Engineer: The surface this antibody Fv covers is a charged helical face of chorismate mutase from Methanomassiliicoccales, along with a nearby loop and the C-terminal tail.

The target sequence is: MDLETLREEIRKKDSMIIELIAERTALAEEIAKVKIETNEPLRDLEVEKKVITRYIDEGVSKGLSADTMKTVASALITEAVESESRLMNEDSGNLPAIGNADRQHLADDDK

The starting Fv is: VH: QVQLQESGPGLVKPSQTLSLTCTVSGYTNFNLATYNWIRQHPGKGLEWIGYILSRRQINYNPSLKSRVTISRDTSKNQFSLKLSSVTAADTAVYYCARDRNGDWYWGQGTLVTVSS VL: DVVMTQSPLSLPVTLGQPASISCRSSQSVQDSDGDIFLEWFQQRPGQSPRLLIYGGKYRMSGVPDRFSGSGSGTDFTLKISRVEAEDVGVYYCYQDLHFPYTFGQGTKLEIK

Backbone model:
């Protein structure tokens, strides 16, 4: 296989990766909608850490670098969080406090 | 390249409110990370005070919950700590810290002394 | 609260020799899926803490490979294969599975 053919194959792989990222983000949005309906926190830091750990474990098992896999997982979480933030901005009303802070001690507005 | 800097009074009288502000510089997106307050008592270890993740998602150490408020002002790239009714036991170096999925940045720390 | 107990609290080491720090938790900091919620921080003299080891075993970018983390459940170890002068400082284990998040007491590493 010559260099141009290999570069074409990489471009095809890139398109598949972008498609999977878009699909993953859409699922994260569906999960966020369910959490809003069931009054659950949108951010689950334990789940996020588990995602990172799994990307590292699976990536390392395939000969990939742990640092790279952690970076990739963090970027995917970032994309999902930004998508969830749009849902938060669209869902006004009497959302309850999440965590152990009292409602009257909640942080100031996001801008 | 994210940097954090604590500011506030270094001396607070007993029964008053300790008030600190952390200014976050560099590229900042407050919704991506927990913004933590952590303190270190003289000659002792570190104690997690709490974090703010969003205006709705805030968690405090239960030992301090009745006295602590963590808040943020995203327009100023700042988050703050208020600790009421302080005693000498609250004397510590106070750190602000950002944790984005294990990507930690800490301020340099500021000593707050509670003394008459 | 999950109590994180470090041993030893003071660790004098000859330059170039190995060092080992133990951290034990009063509850498992490994969840039912096997994911580990334990970190190791280093605090050099006069500096803020720095994350060394993520998830019990993964070295952070820029951390020398002489540092390694291991363990499971309630028992964890940080090892330095050959101590260098720059390794002087206090080392903390930290758990972020159970609220409140808690640190160990710290282990002060010194060159003797």
């Amino acid at each position: 296989m010559d260099l141009e053919t290999l570069r074409e194959e990489i471009r095809k792989k890139d398109s598949m990766i972008i498609e999977l990222i878009a699909e993953r983000t859409a699922l994260a949005e569906e999960i966020a909608k369910v959490k809003i309906e069931t009054n659950e926190p949108l951010r689950d830091l334990e789940v996020e850490k588990k995602v990172i750990t799994r990307y590292i474990d699976e990536g390392v098992s395939k000969g990939l670098s742990a640092d790279t896999m952690k970076t990739v997982a963090s970027a995917l979480i970032t994309e999902a969080v930004e998508s969830e933030s749009r849902l938060m901005n669209e869902d006004s009303g009497n959302l309850p406090a999440i965590g152990n802070a009292d409602r009257q001690h909640l942080a100031d507005d996001d801008k | 390249q994210v940097q954090l800097q604590e500011s506030g009074p270094g001396l607070v009288k007993p029964s008053q409110t300790l008030s600190l502000t952390c200014t976050v510089s560099g590229y900042t997106n407050f919704n991506l990370a927990t913004y933590n307050w952590i303190r270190q008592h003289p000659g002792k270890g570190l104690e997690w005070i709490g974090y703010i993740l969003s205006r709705r998602q805030i968690n405090y150490n239960p030992s301090l919950k009745s006295r602590v408020t963590i808040s943020r002002d995203t327009s100023k790239n700042q988050f703050s700590l208020k600790l009421s009714s302080v005693t000498a036991a609250d004397t510590a170096v106070y750190y602000c810290a950002r944790d984005r999925n294990g990507d930690w940045y800490w301020g340099q720390g500021t000593l707050v002394t509670v003394s008459s | 609260d999950v109590v994180m107990t470090q041993s030893p609290l003071s660790l004098p080491v000859t330059l170039g020799q190995p060092a080992s720090i133990s951290c034990r938790s009063s509850q498992s900091v490994q969840d039912s899926d096997g994911d580990i919620f334990l970190e190791w921080f280093q605090q050099r003299p006069g500096q803020s803490p720095r994350l060394l080891i993520y998830g019990g075993k993964y070295r952070m970018s820029g951390v020398p490979d002489r540092f390694s983390g291991s363990g499971s459940g309630t028992d964890f170890t940080l090892k330095i294969s050959r101590v260098e002068a720059e390794d002087v400082g206090v080392y903390y284990c930290y758990q972020d599975l159970h609220f409140p998040y808690t640190f160990g007491q710290g282990t002060k590493l010194e060159i003797k």

How do the two meet?

Analyst: The heavy chain, HC, lies over target R43 and L45 and runs beside the tail, while the light chain, LC, faces target K49 and K50. Numbering is sequential along each chain, and residues without an HC or LC label are the target's. All structures and binding effects here are computed predictions, with no laboratory measurement behind them.

Engineer: With the starting design as the current lead, what do HC I58->T and HC N101->L do?

Analyst: They are expected to hurt binding severely. In the lead, HC I58 rests against A101 and L106 and pairs its backbone with N100, while HC N101 hydrogen-bonds to E48 and K70. The variant cannot be placed reliably on the target, so there are no new contacts to show which substitution is responsible.

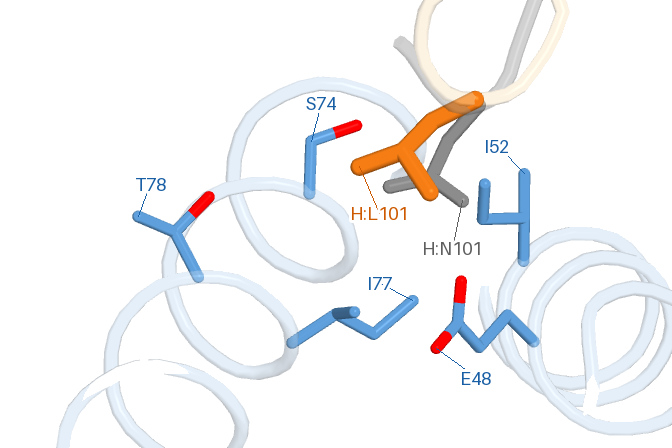
HC N101->L near target E48, I52, S74, I77 and T78, with the old side chain gray, the new one orange and target residues blue. These views use one predicted model apiece and draw its polar contacts as dashes; the discussion ignores those that don't recur across predictions.

Engineer: What about HC L53->R with HC N59->H?

Analyst: That pair is expected to hurt. HC L53 lies against R43 and L45. Arginine there gains a salt bridge to E48 but brings its positive charge close to R43, and HC Q57 loses its hold on that residue. HC H59 trades a hydrogen bond to the N100 backbone for contact with G99. Charge repulsion is a plausible cause, though either substitution could contribute.

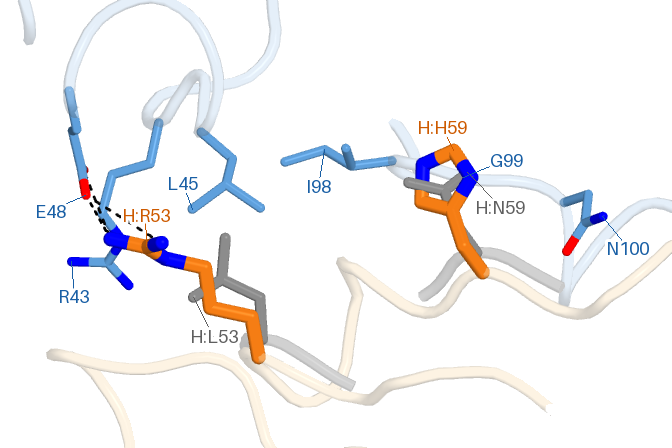
HC L53->R and HC N59->H with target R43, L45, E48, G99 and N100.

Engineer: And LC S61->H alone?

Analyst: Little change is expected. The serine only grazes D67, and histidine reaches far enough to hydrogen-bond to it. Elsewhere, HC Y60 gains contact with H105 and HC R56 loses I98. The extra bond brings no net advantage, so the current lead stays.

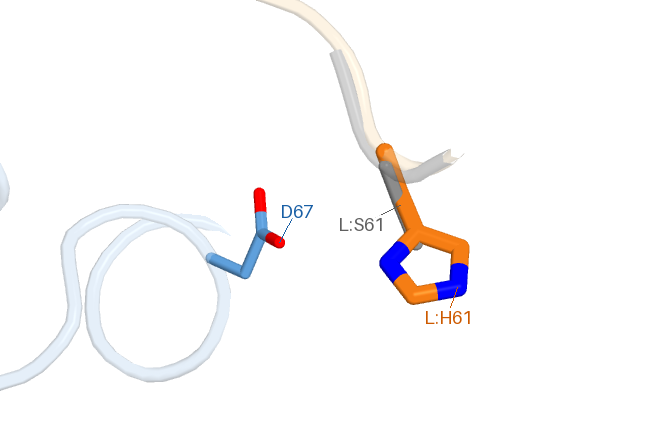
LC S61->H beside target D67.

Engineer: Suppose the substitutions are LC Y54->A and LC S61->A.

Analyst: They are expected to hurt. The framework tyrosine LC Y54 touches K49, I52 and K70, and alanine keeps none of those contacts. The salt bridge from LC E39 to K49 also goes. LC position 61 only skims D67 either way, so the missing ring is the likelier cause.

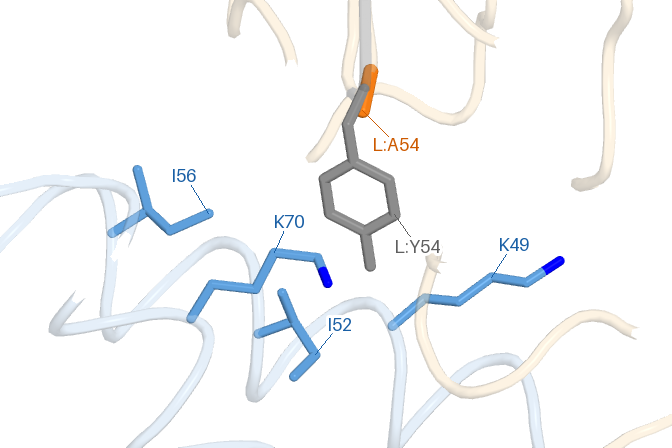
LC Y54->A among target K49, I52, I56 and K70.

Engineer: How does HC S54->N with LC S61->K fare?

Analyst: This variant is expected to help, and it becomes the current lead. HC S54 has no stable target contact, whereas the longer asparagine reaches M88. LC K61 still only brushes D67, although its positive charge may suit that acidic neighbor. The gain cannot be assigned to either one alone.

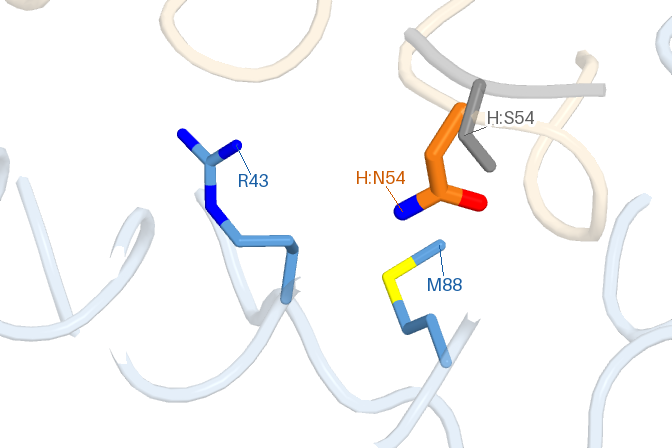
HC S54->N with target R43 and M88.

Engineer: What does LC R59->K do on that background?

Analyst: It is expected to be neutral and is not kept. The arginine is at the edge of D67's reach, and lysine preserves the charge without a lasting contact, so there is probably little to lose.

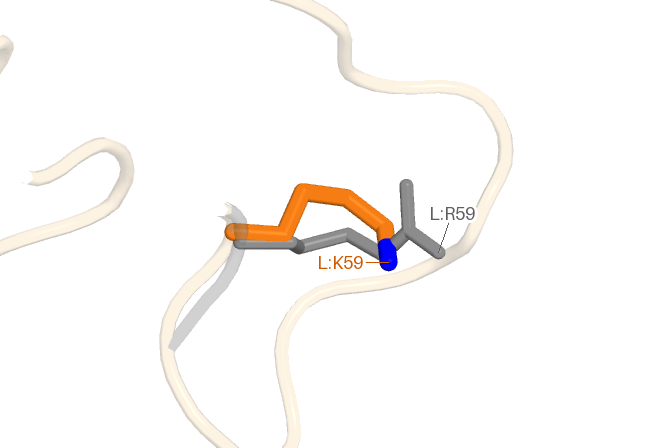
LC R59->K, with no target residue close enough to draw.

Engineer: And HC G102->Y?

Analyst: That is expected to help, and it joins the current lead. Glycine scarcely meets K70, while tyrosine lies against K49 and hydrogen-bonds to K70 through its backbone. K49 changes partners, leaving LC E39 and LC Y54 and forming a salt bridge with HC D99. LC Y58 also gains contact with T53 and D57. The ring plausibly gives the lysine's hydrocarbon stem a surface to rest on while its charged tip meets an acid.

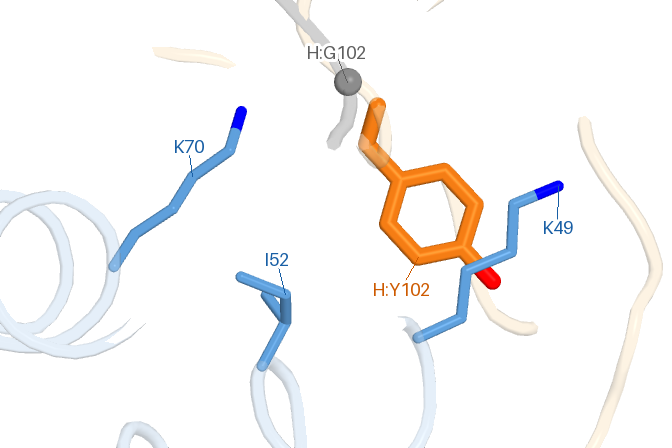
HC G102->Y with target K49, I52 and K70.

Engineer: What happens with HC R100->Y and HC N101->L?

Analyst: Together they are expected to help, and both are carried forward. HC Y100 keeps the arginine's hydrogen bond to T78 and adds one to that residue's backbone. HC L101 gives up a hydrogen bond to E48 but nestles among E48, I52, S74 and I77, a partly nonpolar patch that seems to suit leucine. The same leucine appears in the first variant, so that setback may reflect HC I58->T or the different surrounding sequence.

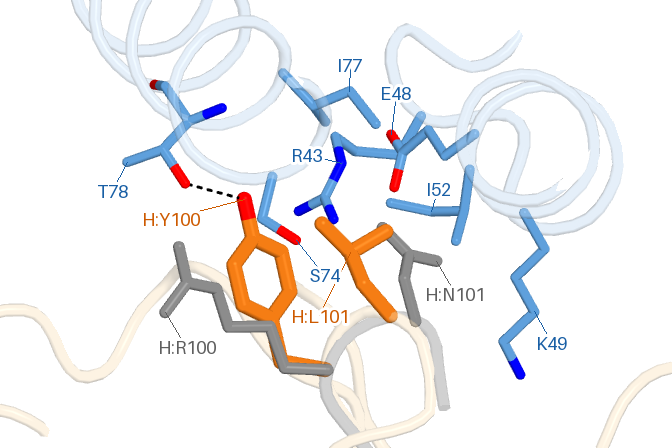
HC R100->Y and HC N101->L with target E48, I52, S74, I77 and T78.

Engineer: How about HC I58->V?

Analyst: Predicted binding is about the same, so isoleucine stays. Valine retains the backbone pairing with N100 and the contact with A101, although a backbone bond to A101 and a few other links to the tail drop out. A slightly smaller nonpolar side chain appears adequate here.

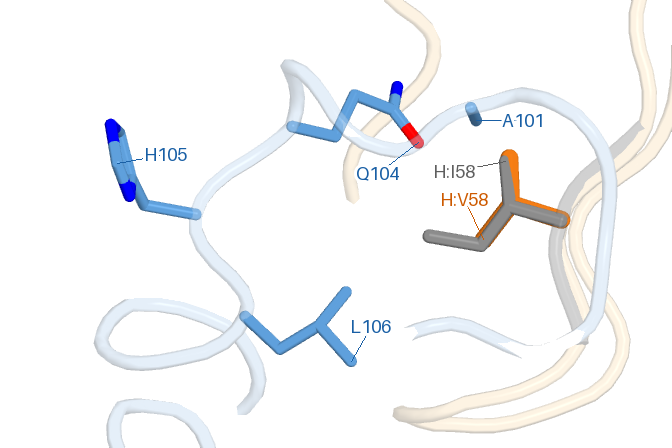
HC I58->V near target A101, Q104, H105 and L106.

Engineer: Take HC L53->K together with LC Y101->Q.

Analyst: Those are expected to hurt a great deal. HC K53 keeps L45 but loses R43, and LC Q101 loses the tyrosine's light touch on L45 and E46. The antibody shifts, taking HC T34 and HC Y51 off L45 and HC L32 off T78. Both variants with a positive charge at HC position 53 fare poorly, which suggests a mismatch beside R43, but each carries a second substitution.

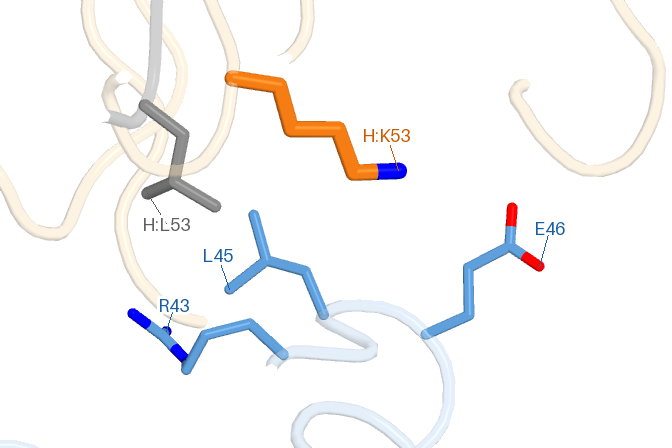
HC L53->K with target R43, L45 and E46.

Engineer: What of HC Y51->W and HC R56->K?

Analyst: No real difference is expected, and the current lead stands. Tryptophan covers L45 as tyrosine does. HC R56 has a broad network involving N39, M88 and the tail from L95 to G99, whereas lysine simply leans on I98 and L106. HC I58 also loses its backbone pairing. That so much can change at no net cost suggests this arrangement of the tail is dispensable.

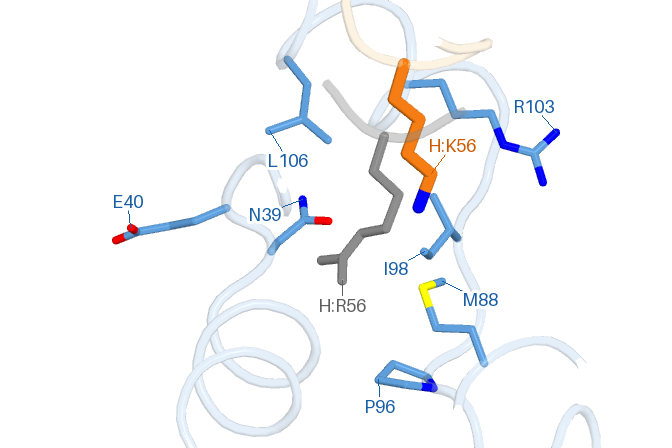
HC R56->K with target N39, M88, P96, I98 and L106.

Engineer: And LC Y58->T with LC D96->V?

Analyst: This combination is expected to hurt. LC Y58 spans T53, I56 and D57 and hydrogen-bonds to D57, but threonine hardly reaches I56. Valine removes the salt bridge from LC D96 to K49. LC E39 picks up K49 again, apparently without making up the difference. Either loss could account for the result.

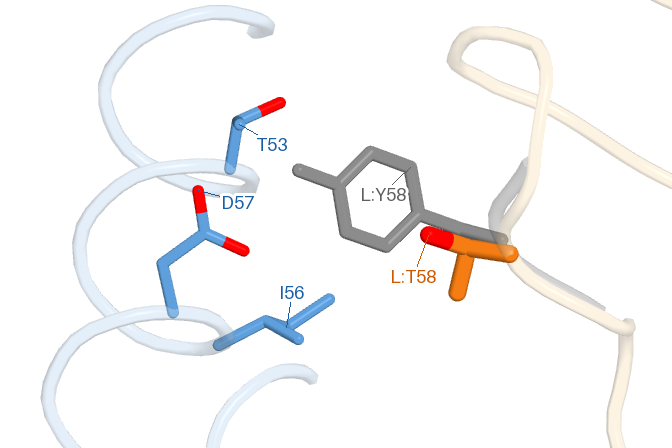
LC Y58->T facing target T53, I56 and D57.

Engineer: Where do HC R55->F and HC R56->E leave things?

Analyst: Roughly level in predicted binding, so neither is adopted. HC R55 only skims the tail, while phenylalanine settles against L42, R43, E84, S85 and M88. HC E56 exchanges the arginine's network for contact with N100, the antibody moves, and HC I58 lets go of N100 and A101. The gains and losses may cancel.

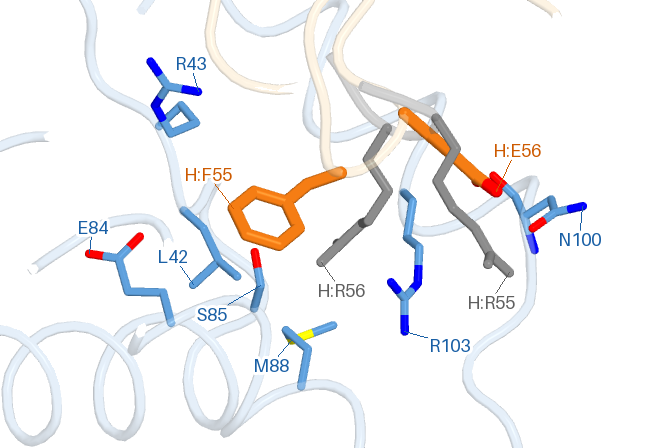
HC R55->F and HC R56->E near target L42, R43, M88 and N100, with the old binder laid onto the new pose.

Engineer: Consider HC N29->D and LC F37->I.

Analyst: They are expected to hurt. In the current lead HC N29 hydrogen-bonds to E82, and aspartate turns that into a meeting of two negative charges. LC F37 rests on E46 and K50, while isoleucine only grazes K50, and LC D33 moves its salt bridge from K50 to R54. Repulsion and lost packing are both reasonable explanations.

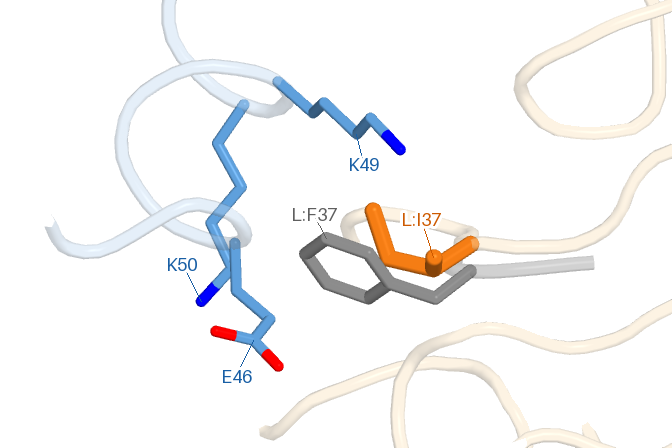
LC F37->I with target E46, K49 and K50.

Engineer: What comes of HC N54->Y with HC R55->I?

Analyst: These too are expected to hurt. HC N54 only brushes R43 in the current lead, and tyrosine finds no stable partner. HC I55 trades a faint touch on the tail for R43 and M88, but neighboring HC R56 loses N39, P96 and I98. Other variants shed much of that network harmlessly, so the contacts do not clearly explain this result.

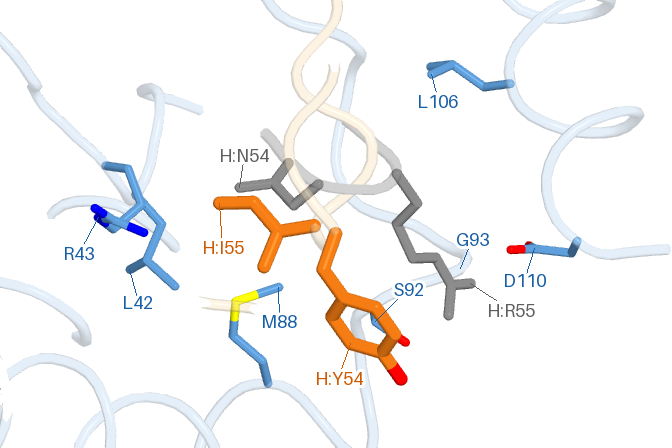
HC N54->Y and HC R55->I near target R43, M88, S92, G93 and L106.

Engineer: And HC Q57->K?

Analyst: It is expected to make little difference, and glutamine remains. Lysine preserves the hydrogen bond to the R43 backbone while its packing moves from P41 and R43 to I98. Either long hydrogen-bond donor seems to serve.

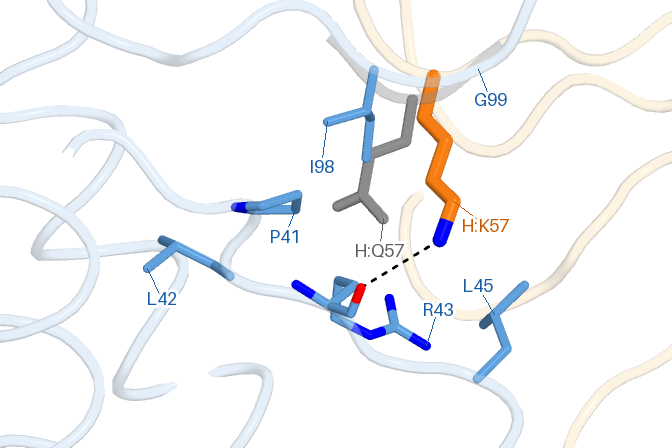
HC Q57->K with target P41, R43 and I98.

Engineer: How do HC D103->S and LC F37->G compare with the current lead?

Analyst: The pair is expected to hurt. Serine loses the salt bridge from HC D103 to K70, and glycine leaves no side chain to cover E46 and K50. Both variants lacking LC F37 fall behind, which hints that the ring matters, though neither isolates it.

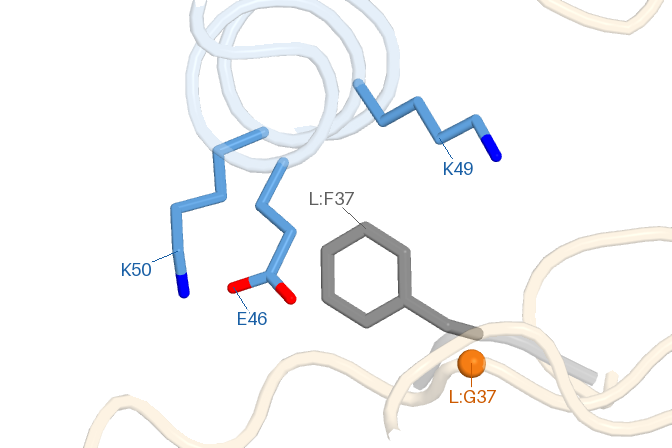
LC F37->G with target E46, K49 and K50.

Engineer: What about HC Y102->Q?

Analyst: That substitution is expected to hurt. Glutamine still lies against K49, so merely reaching the lysine seems insufficient. Farther away, HC L32 loses T78 and some polar links to the tail disappear. Since tyrosine is favored over both glycine and glutamine, its broad, rigid ring is probably what counts.

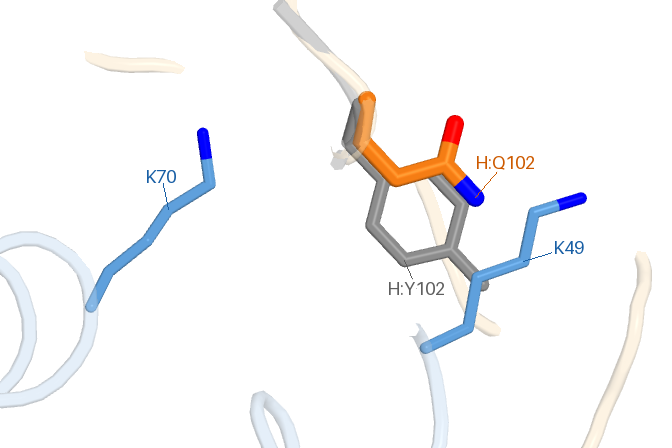
HC Y102->Q with target K49 and K70.

Engineer: Which design comes out best overall?

Analyst: The one carrying HC S54->N, HC R100->Y, HC N101->L, HC G102->Y and LC S61->K. Together these are expected to help greatly relative to the start, and the interface is predicted with confidence.

Its sequence is: VH: QVQLQESGPGLVKPSQTLSLTCTVSGYTNFNLATYNWIRQHPGKGLEWIGYILNRRQINYNPSLKSRVTISRDTSKNQFSLKLSSVTAADTAVYYCARDYLYDWYWGQGTLVTVSS VL: DVVMTQSPLSLPVTLGQPASISCRSSQSVQDSDGDIFLEWFQQRPGQSPRLLIYGGKYRMKGVPDRFSGSGSGTDFTLKISRVEAEDVGVYYCYQDLHFPYTFGQGTKLEIK

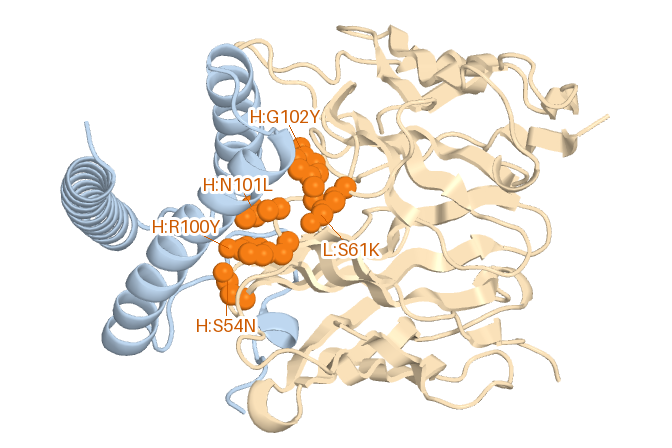
The whole final complex, with the target pale blue, the binder pale orange and side chains that differ from the start as orange spheres.

Engineer: So what does this target want from a binder?

Analyst: The predictions favor aromatic and nonpolar side chains in the third HC binding loop, against the target's helices. The clearest case is tyrosine at HC position 102, lying on K49. HC Y100 at T78 and HC L101 beside I52 and I77 are supported as a pair, as are HC N54 and LC K61 at the margins.

Around the target's lysines, the favored design supplies acids and rings. HC D99 and LC D96 meet K49, HC D103 meets K70, and LC D31, LC D33 and LC D35 surround K50. LC F37, LC Y54 and LC Y58 cover the helix from E46 to D57, while HC L53 and an aromatic at HC position 51 cover L45. Contacts with the tail look more negotiable, with alternatives tolerated at HC positions 55 to 58, though the variant with threonine at HC position 58 fares badly.

The predictions argue against positive charge at HC position 53 beside R43, negative charge at HC position 29 beside E82, shrinking the interface aromatics, and removing the acids that pair with K49 and K70. Most of those warnings rest on paired substitutions, so the firmest advice is to keep the ring of HC Y102.